# Designing a minibinder for a Streptomyces helix-turn-helix protein

The surface this binder covers is a patch of helices and loops on a helix-turn-helix protein from Streptomyces. It is rich in arginine, with serines, amide side chains and a few hydrophobic residues in between.

The target sequence: MNDDAGVIDPAAPTLPISARVIEKLREARRANLMSARALAEAMTGAGYPIQRSVIANLESGRRAEVSIDHVVIAARALRVDVSALLREITDPCLCCEGTPPEGFTCNTCGGVA

The starting design, a 68-residue minibinder: QSILEWLQTPEAEGNEVVFEWKLDDLIPQRAELRGLSYNELDALVDEGMRAFRESREAARRFVERLLQ

Predicted structure:
Amino acid sequence: MNDDAGVIDPAAPTLPISARVIEKLREARRANLMSARALAEAMTGAGYPIQRSVIANLESGRRAEVSIDHVVIAARALRVDVSALLREITDPCLCCEGTPPEGFTCNTCGGVA
Amino acid sequence: QSILEWLQTPEAEGNEVVFEWKLDDLIPQRAELRGLSYNELDALVDEGMRAFRESREAARRFVERLLQ
Repeated sequence: MNDDAGVIDPAAPTLPISARVIEKLREARRANLMSARALAEAMTGAGYPIQRSVIANLESGRRAEVSIDHVVIAARALRVDVSALLREITDPCLCCEGTPPEGFTCNTCGGVA
Repeated sequence: QSILEWLQTPEAEGNEVVFEWKLDDLIPQRAELRGLSYNELDALVDEGMRAFRESREAARRFVERLLQ
């Protein structure tokens, strides 16, 4: 049974990767001029049923956990490349420190300028 | 700029998308609303959107109740 029903217990574990992904998806949602409701409707129409409150609570940090399916479906609805999004949220690569030369992709982490 | 300040600006006129963004941000931060279910939170947003469609004054009163 899942106990993450949209309320974050202040003592609950921190999920920094999930939070970073949600932050990027929120930025993309706003860039598309969409409300949380509009995104929930788009995701539901794509086969991932979800209430707007789940999205709003993830964005505020009140809900910590997000599934990979949520991320992929939301990114698709927002026309965001999932691979690029995930690359942006990783720690800097020791090889390129997250900033390869302009016009190049790092062969170690896949990062781009 | 607070939602109450924004409601006083000309930019708020008919701008349901931005008002909904501000509710999406505000409601999950309210400790007093932590016990509400997802359905109850969605209903609360719907109430706020109905108030905004009626008038900016109704939206202001709705937001003030949330902030109490």

Every structure and outcome here is a computational prediction, untested by experiment. Each mutant is made from, and compared with, the best design so far, called the template.

Mutant 1. The W21Y variant shows greatly reduced predicted binding. Trp21, on binder helix 2, rests against the target's Arg30, Leu33, Met34 and Ser35 and hydrogen bonds to the Met34 backbone. With tyrosine, no reliable bound arrangement emerges, perhaps because the smaller ring cannot supply both the packing and the bond.

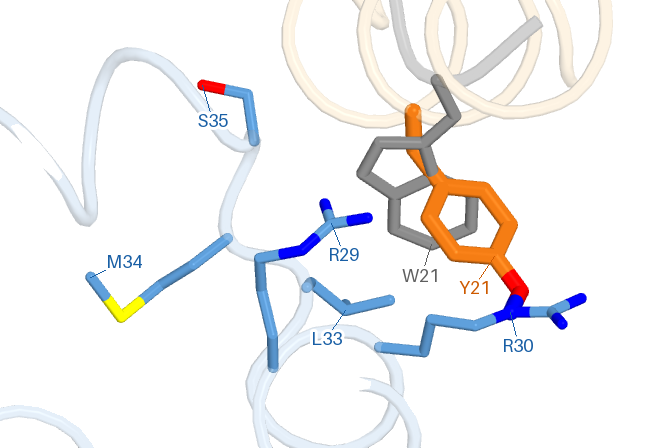
W21Y, with the old side chain in gray, the new one in orange, and target residues including Arg30, Leu33 and Met34 in blue. These views use one predicted model apiece and draw its polar contacts as dashes; the description keeps to bonds found in a majority of the models.

Mutant 2. If we introduce P28Y, we see much tighter predicted binding. Like proline, this helix 2 tyrosine lies against the target's Ala56, Asn57 and Ser60 and bonds through its backbone to Arg62, but it also leans on that arginine. Binder Glu20 gains a salt bridge to target Arg52. The broad ring probably covers the patch better, and this mutant becomes the template.

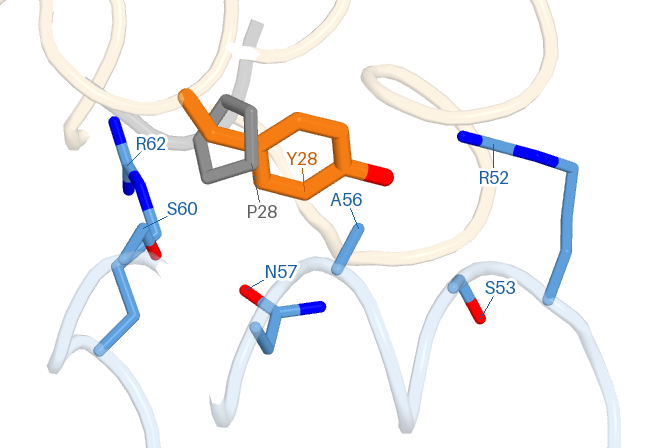
P28Y beside target Ala56, Asn57, Ser60 and Arg62.

Mutant 3. Modelled binding after D24L/D42G moves sharply downward. The binder's Asp24 and Asp42, on helices 2 and 4, both form salt bridges with target Arg52. Without them the binder cannot be placed with confidence. Lost charge pairing is a likely cause, though neither substitution is isolated.

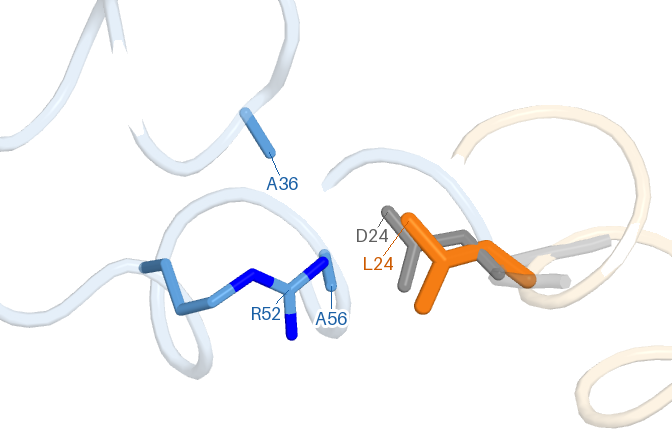
D24L, laid onto the template's pose, near target Ala36, Arg52 and Ala56.

Mutant 4. The E20L variant is predicted to bind far more weakly. Glu20, on binder helix 2, touches the target's Ser35 and pairs with its Arg37 and Arg52. Leucine offers those arginines no charge, which may be why no convincing complex forms.

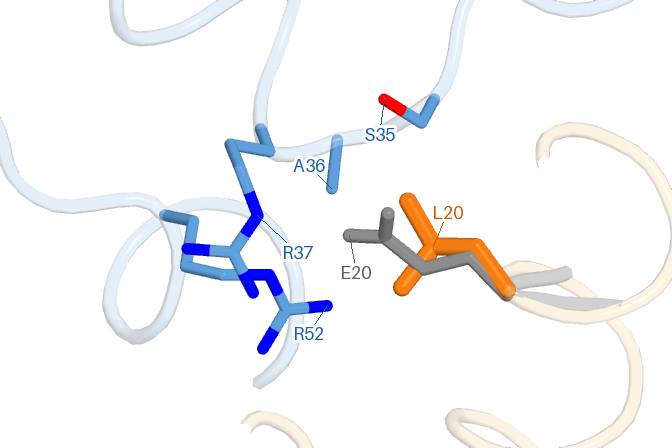
E20L beside target Ser35, Arg37 and Arg52.

Mutant 5. With E20D, we can expect much looser binding. Aspartate keeps the charge that pairs with target Arg37 and Arg52, yet the binder's placement becomes uncertain. The side chain is one carbon shorter, suggesting that reach matters as well as charge.

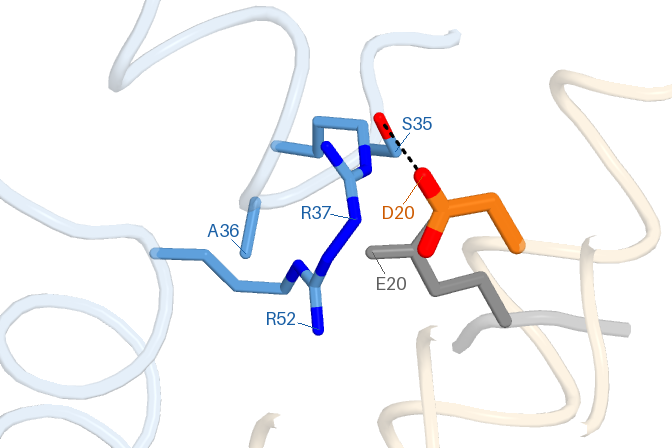
E20D beside target Ser35, Arg37 and Arg52.

Mutant 6. Computed binding after A31E/N39D moves upward. Binder position 31, on helix 3, has no lasting target contact before or after, and position 39, on helix 4, loses a faint touch with target Gln51. Binder Trp21 gains a backbone hydrogen bond to target Arg30. The contacts explain little, though extra negative charge may suit this positive surface. Both substitutions enter the template.

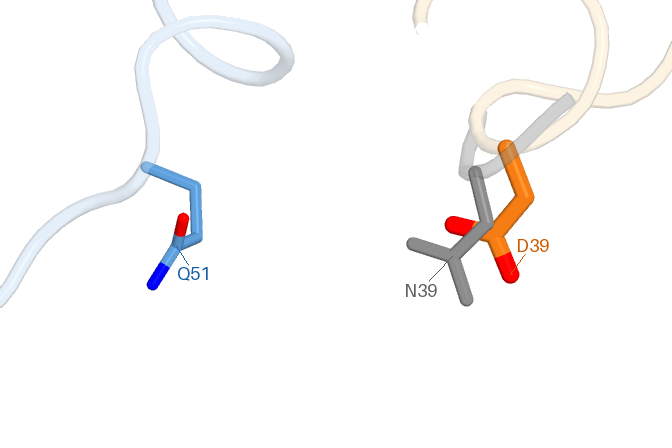
N39D near target Gln51.

Mutant 7. The Y28D variant shows greatly reduced binding in the model. Aspartate forms a salt bridge with target Arg62 and still touches Ser60, but gives up tyrosine's packing on Ala56 and Asn57. The charge pair apparently cannot make up for the ring.

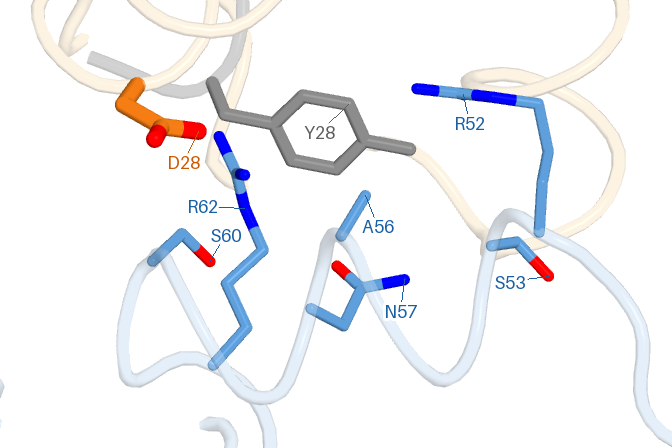
Y28D among target Ala56, Asn57, Ser60 and Arg62.

Mutant 8. If we introduce Y28R, predicted binding becomes much looser. Where tyrosine covers the target's Ala56, Asn57 and Ser60, arginine leaves the binder without a dependable position. It removes the aromatic ring and may also be repelled by nearby target arginines.

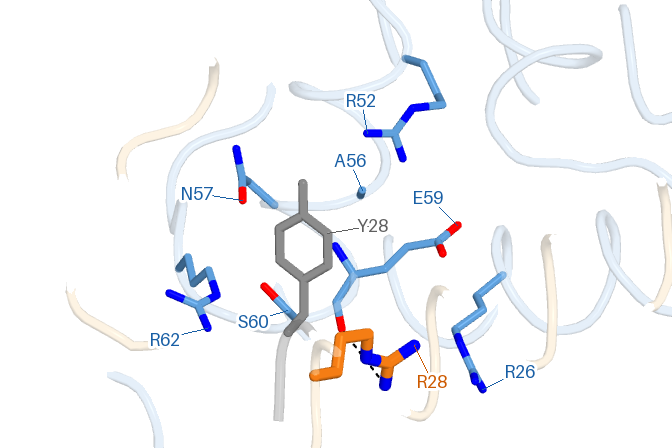
Y28R with target Arg26, Arg52, Asn57 and Arg62.

Mutant 9. Per the model, binding after W21Q falls steeply. Glutamine preserves the hydrogen bond to the backbone of target Met34 but loses tryptophan's contacts with the target's Arg30 and Leu33. That bond alone seems insufficient without the large ring.

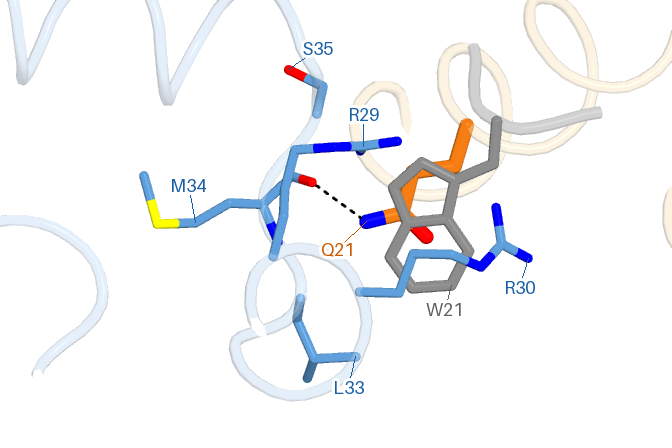
W21Q beside target Arg30, Leu33 and Met34.

Mutant 10. The R30E/Y38I variant shows reduced predicted binding. Binder loop position 30 only grazes target Arg62 with either side chain. On helix 4, Ile38 keeps tyrosine's contact with target Asn57 but loses Arg63. Its shorter reach may be the cost, though the two substitutions cannot be separated.

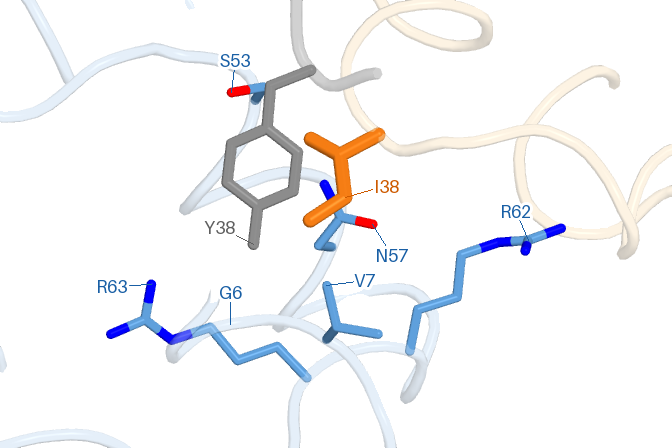
Y38I near target Ser53, Asn57, Arg62 and Arg63.

Mutant 11. With Y28I, we see much looser computed binding. Isoleucine touches only target Ser60, losing Ala56, Asn57 and the backbone bond to Arg62. Hydrophobic character alone appears a poor replacement for a long, flat ring.

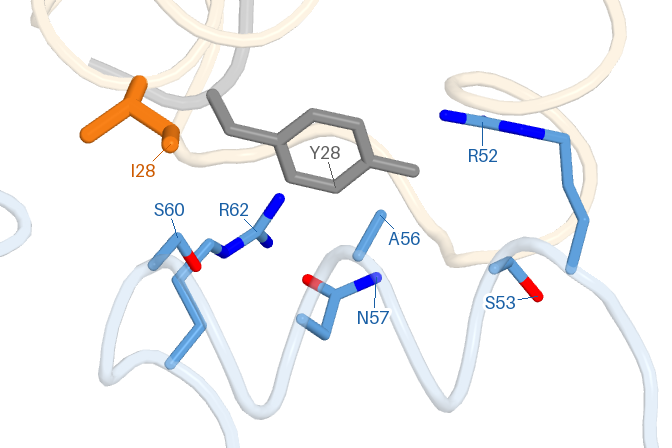
Y28I among target Ala56, Asn57, Ser60 and Arg62.

Mutant 12. Modelled binding after D42I drops sharply. Binder Asp42 pairs with target Arg52 and sits against Ser53, whereas isoleucine yields no trustworthy complex. This suggests that the acid matters even when the binder's Asp24 is still present.

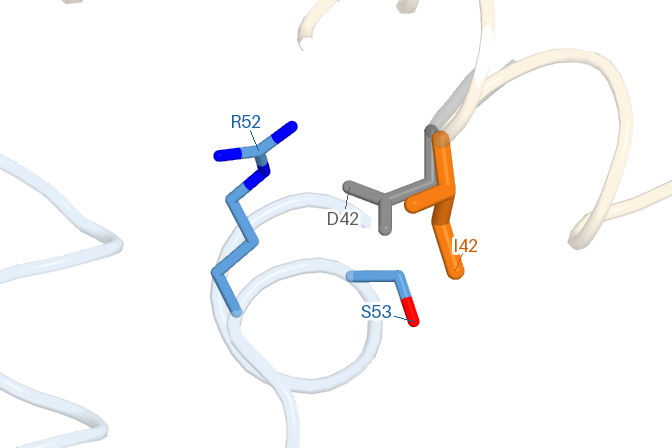
D42I beside target Arg52 and Ser53.

Mutant 13. The L41Q variant shows improved predicted binding. Leu41, on binder helix 4, rests on target Arg62, while glutamine hydrogen bonds to Ser53 and Asn57, polar partners that plausibly suit an amide. Binder Tyr28 also trades its contact with target Ser60 for hydrogen bonds to Arg52 and Ser53, and binder Leu33 now meets target Arg62. This becomes the template.

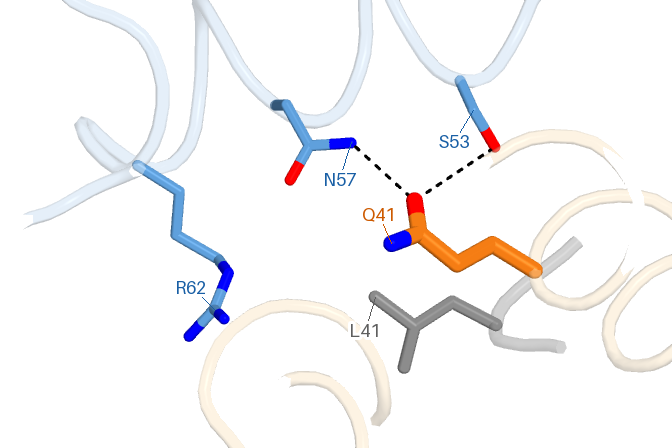
L41Q with target Ser53, Asn57 and Arg62.

Mutant 14. If we introduce Y38W, the model gives much looser binding. Binder Tyr38 lies across the target's Ser53, Val54 and Asn57 and hydrogen bonds to Arg63. Tryptophan still touches Ser53, Val54 and Arg63, but loses that bond and the Asn57 contact. The binder's Tyr28 and Gln41 both lose their bonds to target Ser53, so the bulkier ring may disturb its neighbors.

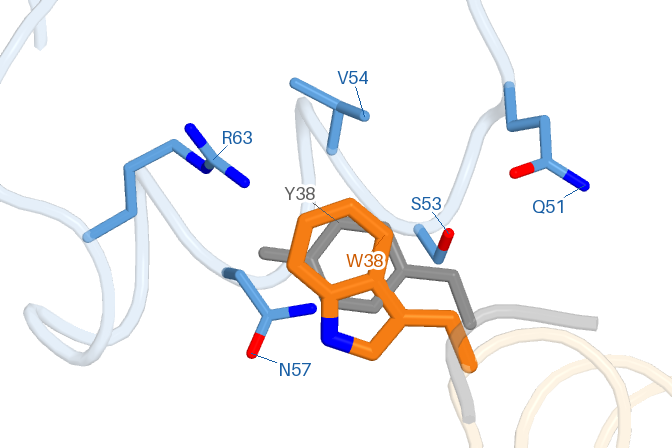
Y38W beside target Ser53, Val54, Asn57 and Arg63.

Mutant 15. Predicted binding after Y38K/Q41L moves far downward. Lysine gives up tyrosine's contacts and puts a positive charge near target Arg63. Leucine drops glutamine's bonds to target Ser53 and Asn57 and only brushes Arg62. Both substitutions plausibly contribute.

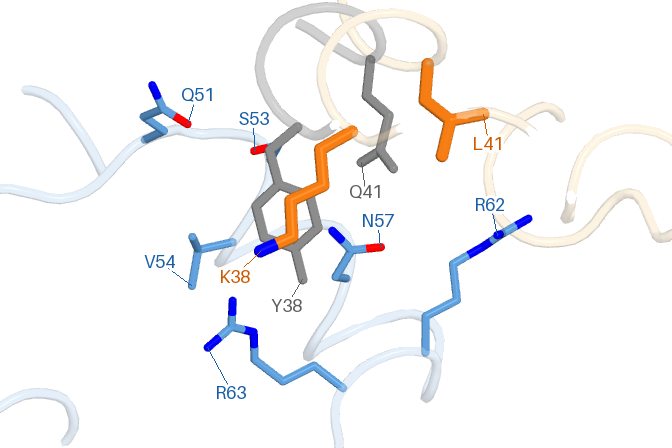
Y38K/Q41L with target Ser53, Asn57, Arg62 and Arg63.

Mutant 16. The Y38D/D39S variant is computed to bind far more weakly. Asp38 touches target Ser53, hydrogen bonds to Asn57 and pairs with Arg63, but loses Val54. Ser39 lacks the hydrogen bond that Asp39 makes to target Gln51 in this template. The new salt bridge apparently cannot offset the combined losses.

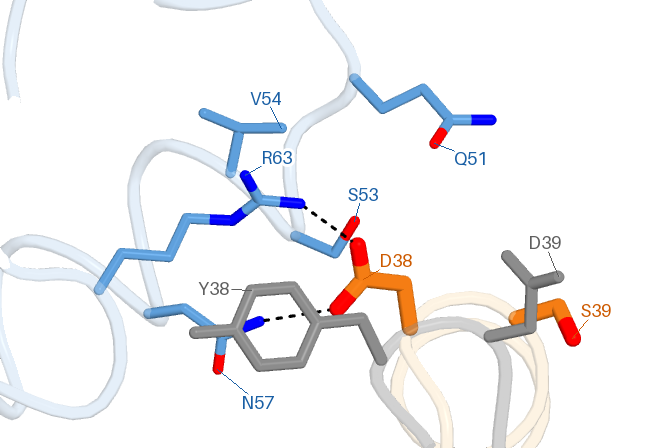
Y38D/D39S near target Gln51, Val54, Asn57 and Arg63.

Mutant 17. If we introduce W21Y into the current template, predicted binding is much looser. Tyrosine settles against the target's Arg29 and Arg30, without tryptophan's Leu33 contact or Met34 backbone bond. Binder Asp25 also loses its salt bridge to target Arg30. As in mutant 1, a different aromatic ring seems unable to stand in for the indole.

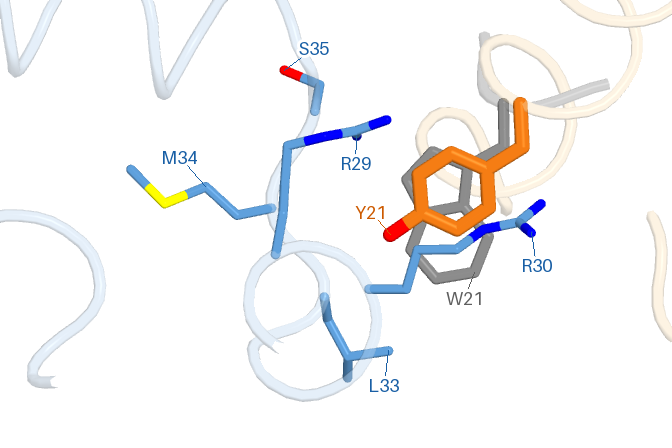
W21Y beside target Arg29, Arg30, Leu33 and Met34.

Mutant 18. Per the model, binding after T9S/Q29E falls steeply. Binder loop position 9 has no lasting target contact either way, and position 29, on helix 2, loses only a glancing touch with target Ser60. Elsewhere, hydrogen bonds from binder Tyr28 to target Arg52 and binder Gln41 to target Ser53 disappear. The substituted residues' own contacts do not explain so large a drop.

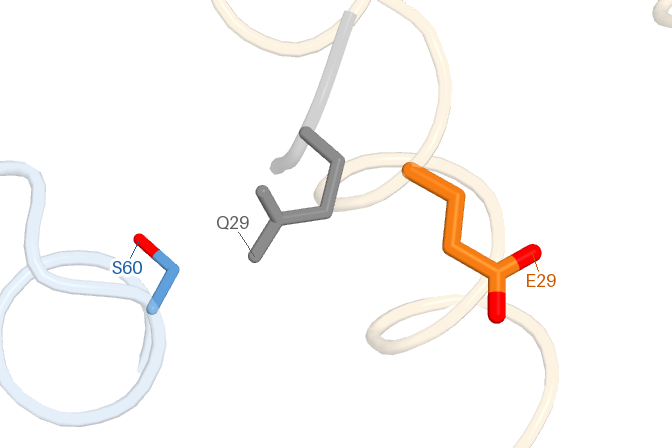
Q29E near target Ser60.

Mutant 19. The Y28D variant of the current template shows reduced predicted binding. Tyrosine here hydrogen bonds to the target's Arg52 and Ser53 and covers Ser53, Ala56 and Asn57. Aspartate exchanges all this for contact with target Ser60 and a salt bridge to Arg62, again an apparently poor trade.

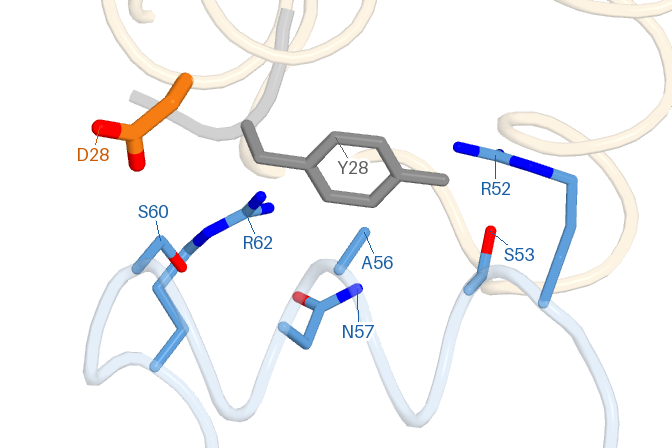
Y28D among target Arg52, Ser53, Ser60 and Arg62.

The best design overall is mutant 13, which carries P28Y/A31E/N39D/L41Q. Its interface is modelled with confidence, and it is predicted to bind far better than the starting design.

The final sequence: QSILEWLQTPEAEGNEVVFEWKLDDLIYQREELRGLSYDEQDALVDEGMRAFRESREAARRFVERLLQ

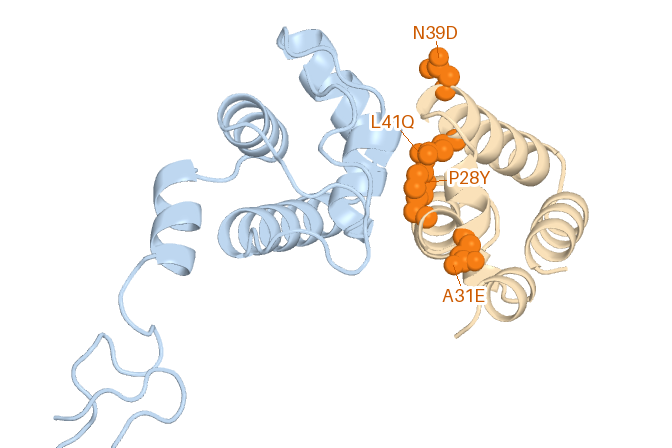
The final complex, with the target in pale blue, the binder in pale orange and the side chains of P28Y/A31E/N39D/L41Q as orange spheres.

Against this target, the predictions favor an interface carried by binder helices 2 and 4, with three particular aromatic residues. Trp21 covers the target's Arg30 and Leu33 while bonding to its Met34 backbone. Tyr28 and Tyr38 combine ring packing around target Ser53 and Asn57 with hydrogen bonding. Beside them, position 41 does better with glutamine, which bonds to those same two target residues, than with leucine.

The predictions also favor acids placed to meet the target's arginines: Glu20, with its full reach, for Arg37 and Arg52, and Asp42 for Arg52. The binder's Asp24, Asp25 and Asp46 add further salt bridges, though none is tested alone, and Glu31 and Asp39 are favored as a pair. Negative charge is no general remedy, since mutants with acids at binder positions 28, 29, 30 or 38 all fare worse, some alongside a second substitution. The changes to avoid are replacing the three aromatics, even with other rings, shortening Glu20, removing the acid at 20 or 42, and bringing positive side chains up against the target's arginines.